The site on this Chloroflexota tryptophan synthase alpha chain poses a mixed chemical problem. Its helices and neighbouring loops set small nonpolar side chains among arginines and other polar residues, so a binder must cover hydrophobic surface without leaving charges or hydrogen-bonding groups stranded.

Target sequence: MNRIDAAFAARPAFMPYFPLGYPTPEISVDVIEALAKNGADLIEVGVPFSDPLADGPVIQRATQIALQNGMTVARALAAVRELRARGVTIPLVLMSYYNPLMAASRGLPRLALDAAHAGADGFIVPDLPPEEAAEFEAAINPLPQIRMLAPTTPAQRIHTITQNARGFLYLVSLTGVTGARHHLPEGLPDFVARVRAVQTRHGASLALCVGFGISTPEQARAVGQLADGVIVGSACVKTVGEAPDPARAAGAFARAFKAAIADLTGL

Starting nanobody: QLQLVESGGGLVQAGGSMRLSCAASGSFIYDVMGWHRQAPGKQRELVAAIALSYPVYDDSVKGRFTISRDNTKNTVYLQMNSLKVEDTAVYYCARKGVHSRGGFDYWGQGTQVTVSS

Numbering is sequential along each chain, not by an antibody scheme. All structures and binding effects are computed, not measured. Each mutant is made from and compared with the reference, the best design so far.

## Mutant 1: L52H and S100E

Predicted binding strength for the L52H and S100E mutant is far lower than for the reference. Binder Leu52 originally rests against target Pro189 and Ala193, while binder Ser100 makes a backbone hydrogen bond to target Arg11. The mutant cannot be placed reliably, and neither substitution can be blamed alone.

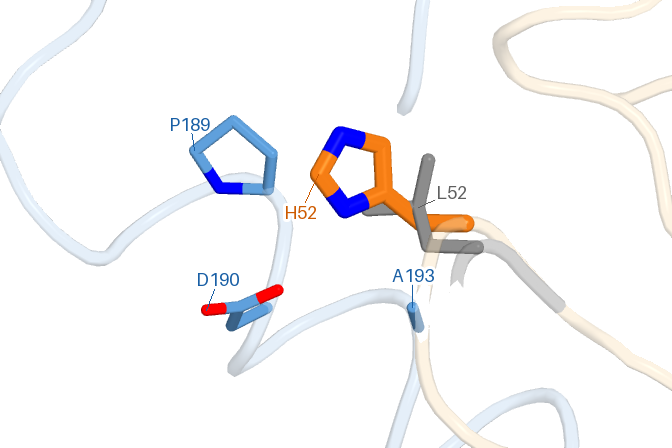
L52H is shown with the old side chain in gray, the new in orange, and target Pro189, Asp190 and Ala193 in blue. Each close-up shows one of several predicted models, with close polar atoms joined by dashes; the text counts only contacts that most of the models share.

## Mutant 2: H99Y

After H99Y, the nanobody is expected to bind much more loosely. His99 in CDR3 lies against target Arg11 and Pro12 and hydrogen-bonds to the backbone of Gly224 and Ala227. Tyrosine's contacts are uncertain, but it probably cannot reproduce the geometry of histidine's two ring nitrogens.

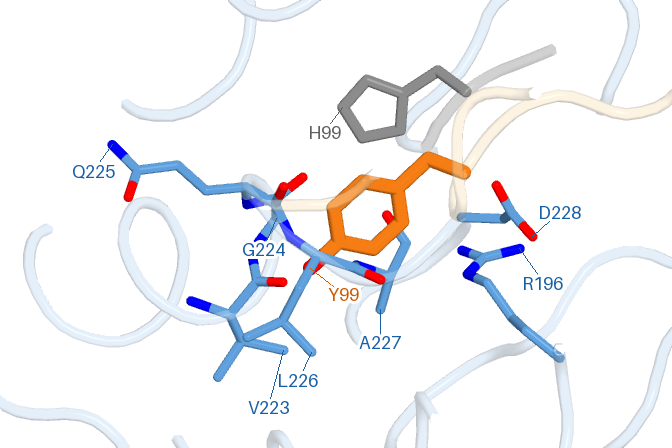
H99Y is overlaid on the reference pose near target Gly224, Ala227 and Asp228.

## Mutant 3: K96F

The K96F substitution is predicted to hurt binding badly. Lys96 in CDR3 donates a hydrogen bond to the backbone of target Ala204. Phenylalanine has no side-chain donor, which may be why no dependable binding mode emerges.

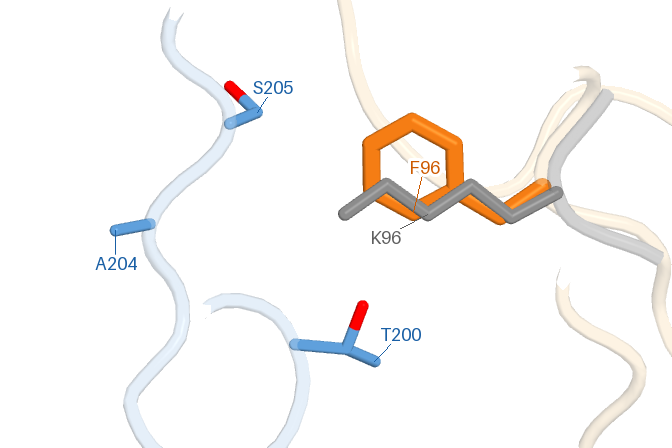
K96F appears beside target Thr200, Ala204 and Ser205.

## Mutant 4: R101Y

Modelled binding for R101Y falls far below that of the reference. Arg101 in CDR3 contacts target Ala9, and the mutant's placement is unresolved. That modest contact does not explain so large a loss.

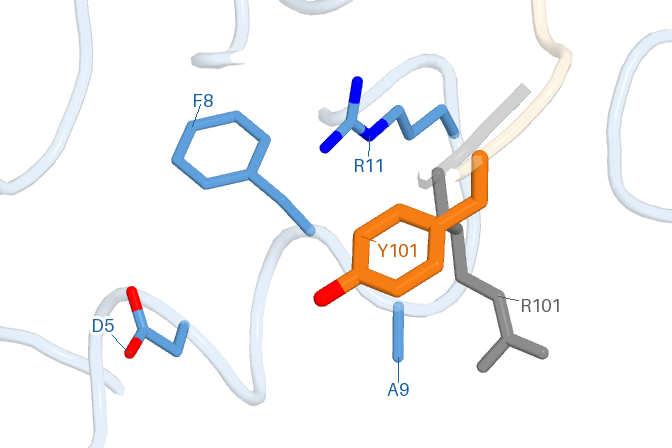
R101Y is drawn with target Asp5, Phe8, Ala9 and Arg11.

## Mutant 5: H99R

With H99R, the nanobody is predicted to bind far more weakly. No trustworthy arrangement replaces the bonds from binder His99 to the target backbone. Arginine can also donate hydrogen bonds, so the result suggests that shape or charge matters too beside target Arg11.

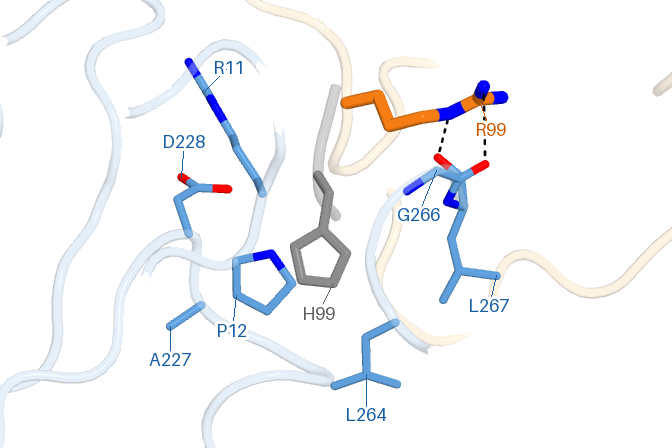
H99R is shown among target Arg11, Pro12, Ala227 and Asp228.

## Mutant 6: A51Y

A51Y sharply reduces computed binding. Ala51 in CDR2 meets target Ala193 on a helix face. Two alanines allow a close approach that tyrosine plausibly obstructs, although the new contacts cannot be assigned.

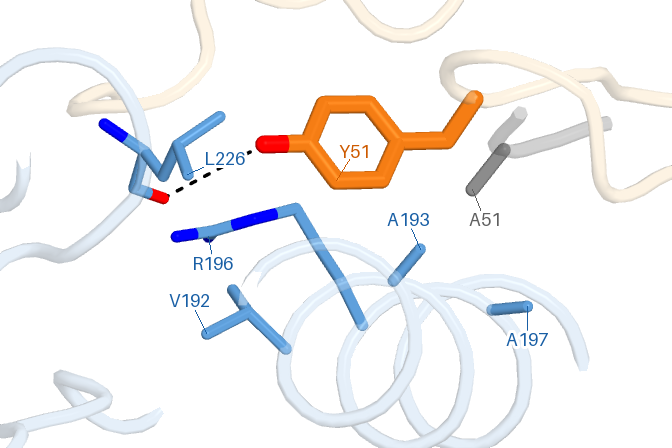
A51Y appears with target Ala193, Arg196, Ala197 and Leu226.

## Mutant 7: L52A

Predicted affinity for L52A is much lower than for the reference, with no well-defined complex. Alanine is probably too short to cover target Pro189 and Ala193 as binder Leu52 does. This substitution isolates position 52, unlike the earlier pair.

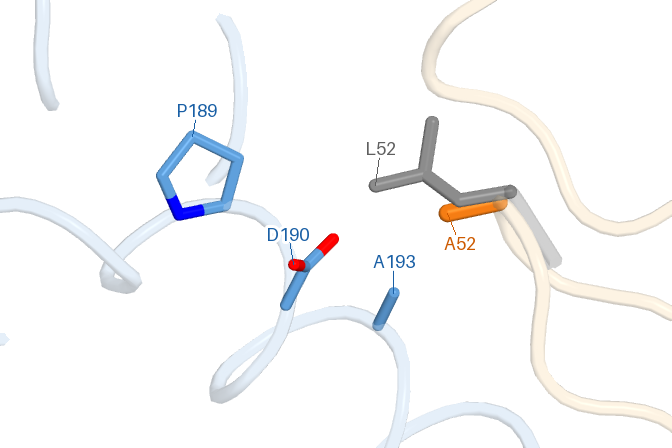
L52A is drawn beside target Pro189, Asp190 and Ala193.

## Mutant 8: Y54S and R101G

After Y54S and R101G, binding is expected to be far looser. Binder Tyr54 originally covers target Asp190, Ala193 and Arg194, and binder Arg101 meets target Ala9. Shrinking both presumably sacrifices packing, but the pose is uncertain and their effects cannot be separated.

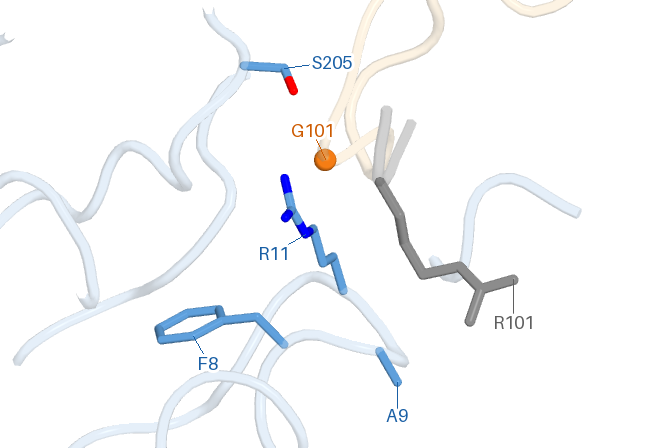
R101G is overlaid on the reference pose near target Phe8, Ala9, Arg11 and Ser205.

## Mutant 9: V56M

V56M severely weakens predicted binding. Val56 in CDR2 sits against target Ala197 and Arg201. Methionine's placement is unclear, but a longer, flexible chain may fit this spot less well than compact, branched valine.

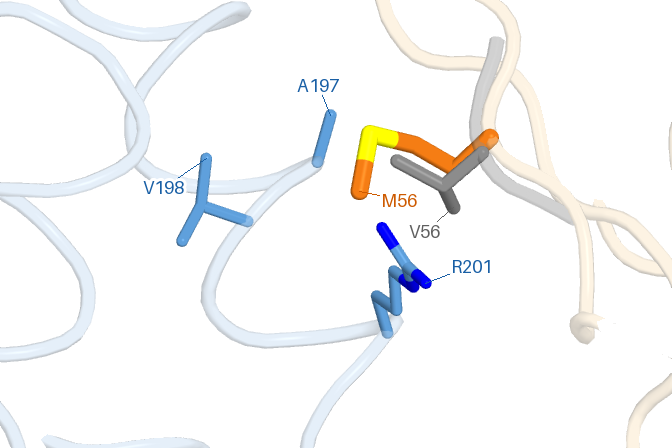
V56M is superimposed on the reference pose beside target Ala197, Val198 and Arg201.

## Mutant 10: V98P and H99F

Computed binding strength with V98P and H99F is far below that of the reference, still the starting design. Binder Val98 contacts target Gln225 and Leu226 and makes a backbone hydrogen bond to Arg196. Proline may distort that backbone, while phenylalanine cannot form the side-chain hydrogen bonds of binder His99. Either could explain why no convincing complex forms.

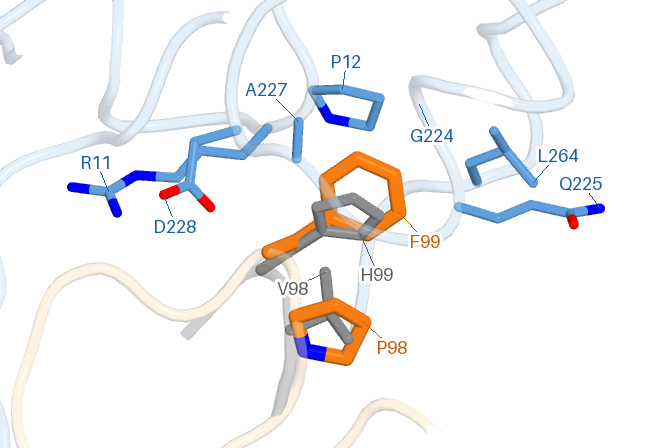
V98P and H99F are laid onto the reference pose near target Arg11, Pro12, Gly224 and Ala227.

## Mutant 11: A49L

After A49L, the nanobody is predicted to bind tighter, and this mutant becomes the reference. Ala49 in CDR2 only grazes target Thr200, whereas leucine reaches Ala197, Thr200 and Arg201, apparently filling spare room along the helix.

Nearby contacts shift too. Binder Leu46 gains target Arg201, binder Val32 loses target Thr200, and binder Tyr54 trades target Asp190 and Ala193 for Ala197 and Val198.

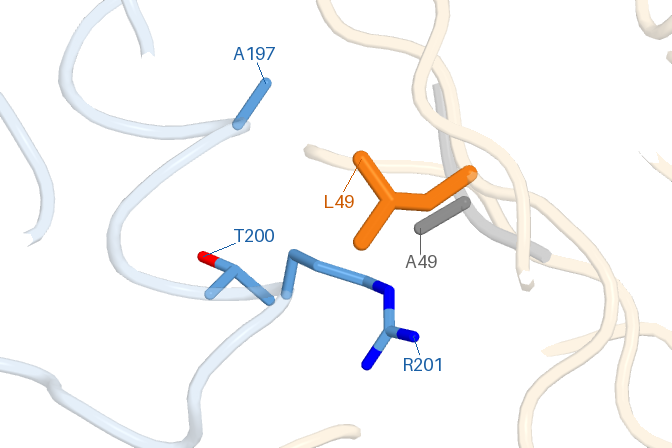
A49L is shown with target Ala197, Thr200 and Arg201.

## Mutant 12: K96R

The K96R substitution helps predicted binding and is carried forward with A49L. In the current reference, binder Lys96 leans on target Thr200, close to the like charge of Arg196. Arginine keeps both features, adds hydrogen bonds to target Gln199, Thr200 and the Ala204 backbone, and contacts Ser205. Its broad guanidinium group offers several donors, which probably outweigh the repulsion. Elsewhere, binder Val32 regains target Thr200 and binder Tyr54 loses target Val198.

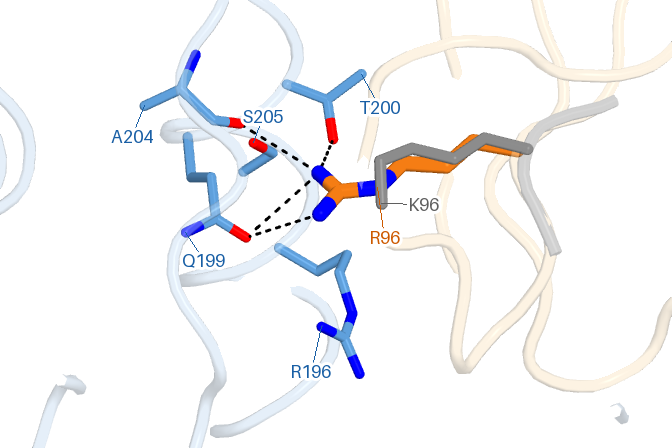
K96R appears among target Arg196, Gln199, Thr200, Ala204 and Ser205.

## Mutant 13: F104H

Modelled affinity for F104H is far lower than for the reference. Phe104 in CDR3 rests on target Thr200. A smaller, more polar ring may cover the threonine poorly, though the mutant's structure is too uncertain to confirm this.

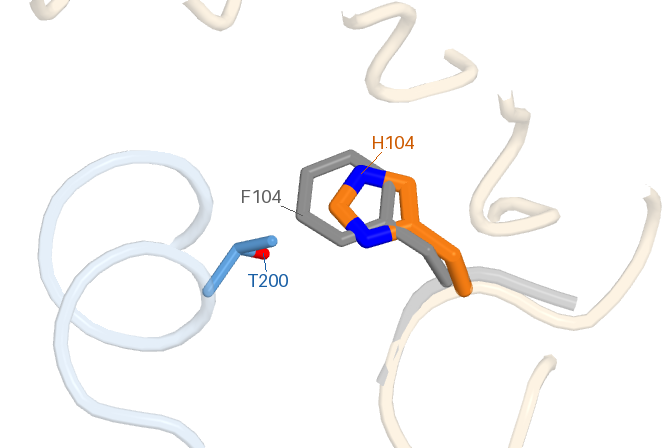
F104H is drawn next to target Thr200.

## Mutant 14: R96T

With R96T, the nanobody is expected to bind much more weakly, and its position is poorly defined. Threonine is probably too short to span target Gln199, Thr200 and Ala204 as binder Arg96 does. Together with the lysine and phenylalanine results, this suggests a need for both reach and hydrogen-bond donors.

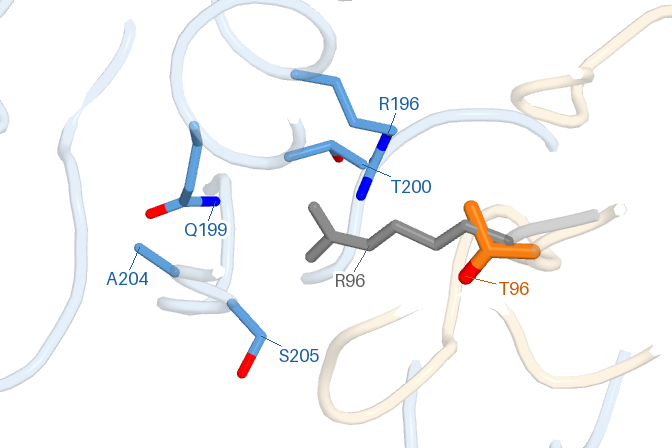
R96T is shown near target Arg196, Gln199, Thr200, Ala204 and Ser205.

## Mutant 15: F28N and G102S

Together, F28N and G102S greatly help predicted binding, and both are kept. Position 28 in CDR1 has no persistent target contact before or after, and position 102 in CDR3 only brushes target Ser205 either way. Binder Val32 loses target Thr200 again. These contacts do not explain the gain. Altered loop conformation is possible, but neither substitution can be credited alone.

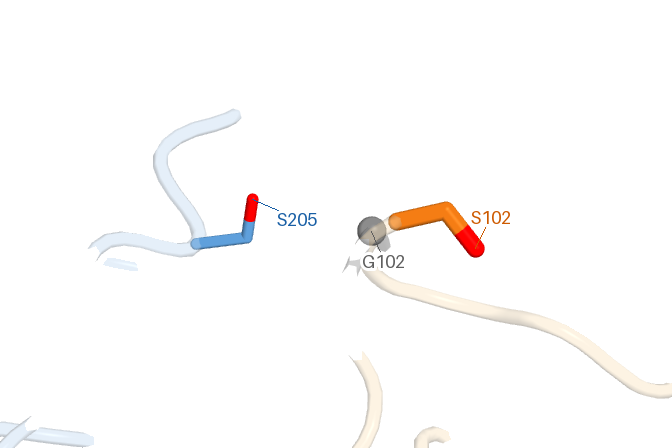
G102S appears beside target Ser205.

## What the predictions favor

The best design carries F28N, A49L, K96R and G102S. Its interface is modelled with confidence, and its predicted binding is far stronger than at the start.

Final sequence: QLQLVESGGGLVQAGGSMRLSCAASGSNIYDVMGWHRQAPGKQRELVALIALSYPVYDDSVKGRFTISRDNTKNTVYLQMNSLKVEDTAVYYCARRGVHSRSGFDYWGQGTQVTVSS

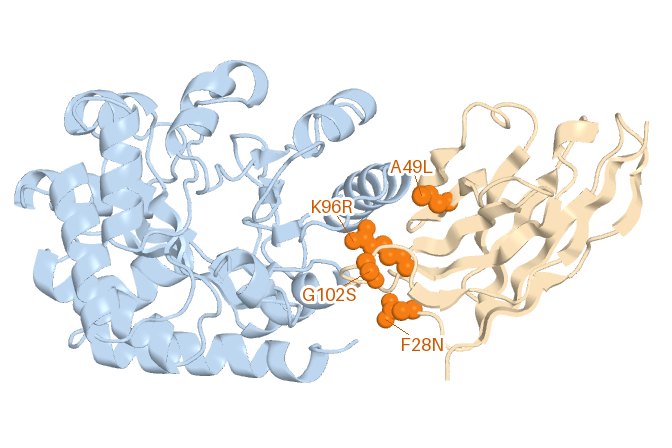
The final complex shows the target in pale blue and the binder in pale orange, with substituted side chains as orange spheres.

The predictions favor closely sized hydrophobic side chains along the target helix from Pro189 to Arg201. On the binder, that means leucine at 49 and 52, alanine at 51 and valine at 56, alongside the rings of Tyr54 and Phe104. In the final model, binder Asp58 also forms a salt bridge with target Arg201, though no mutant tests it.

In CDR3, they favor a long hydrogen-bond donor at 96, with arginine the best tried, and histidine at 99 to engage the target backbone at Gly224 and Ala227. They also support retaining binder Arg101, the backbone hydrogen bonds of Val98 and Ser100, and Asn28 and Ser102 as a pair. They disfavor added bulk at binder positions 51 and 56, short side chains at 52 and 96, histidine at 104, and the aromatic replacements tried at 96, 99 and 101.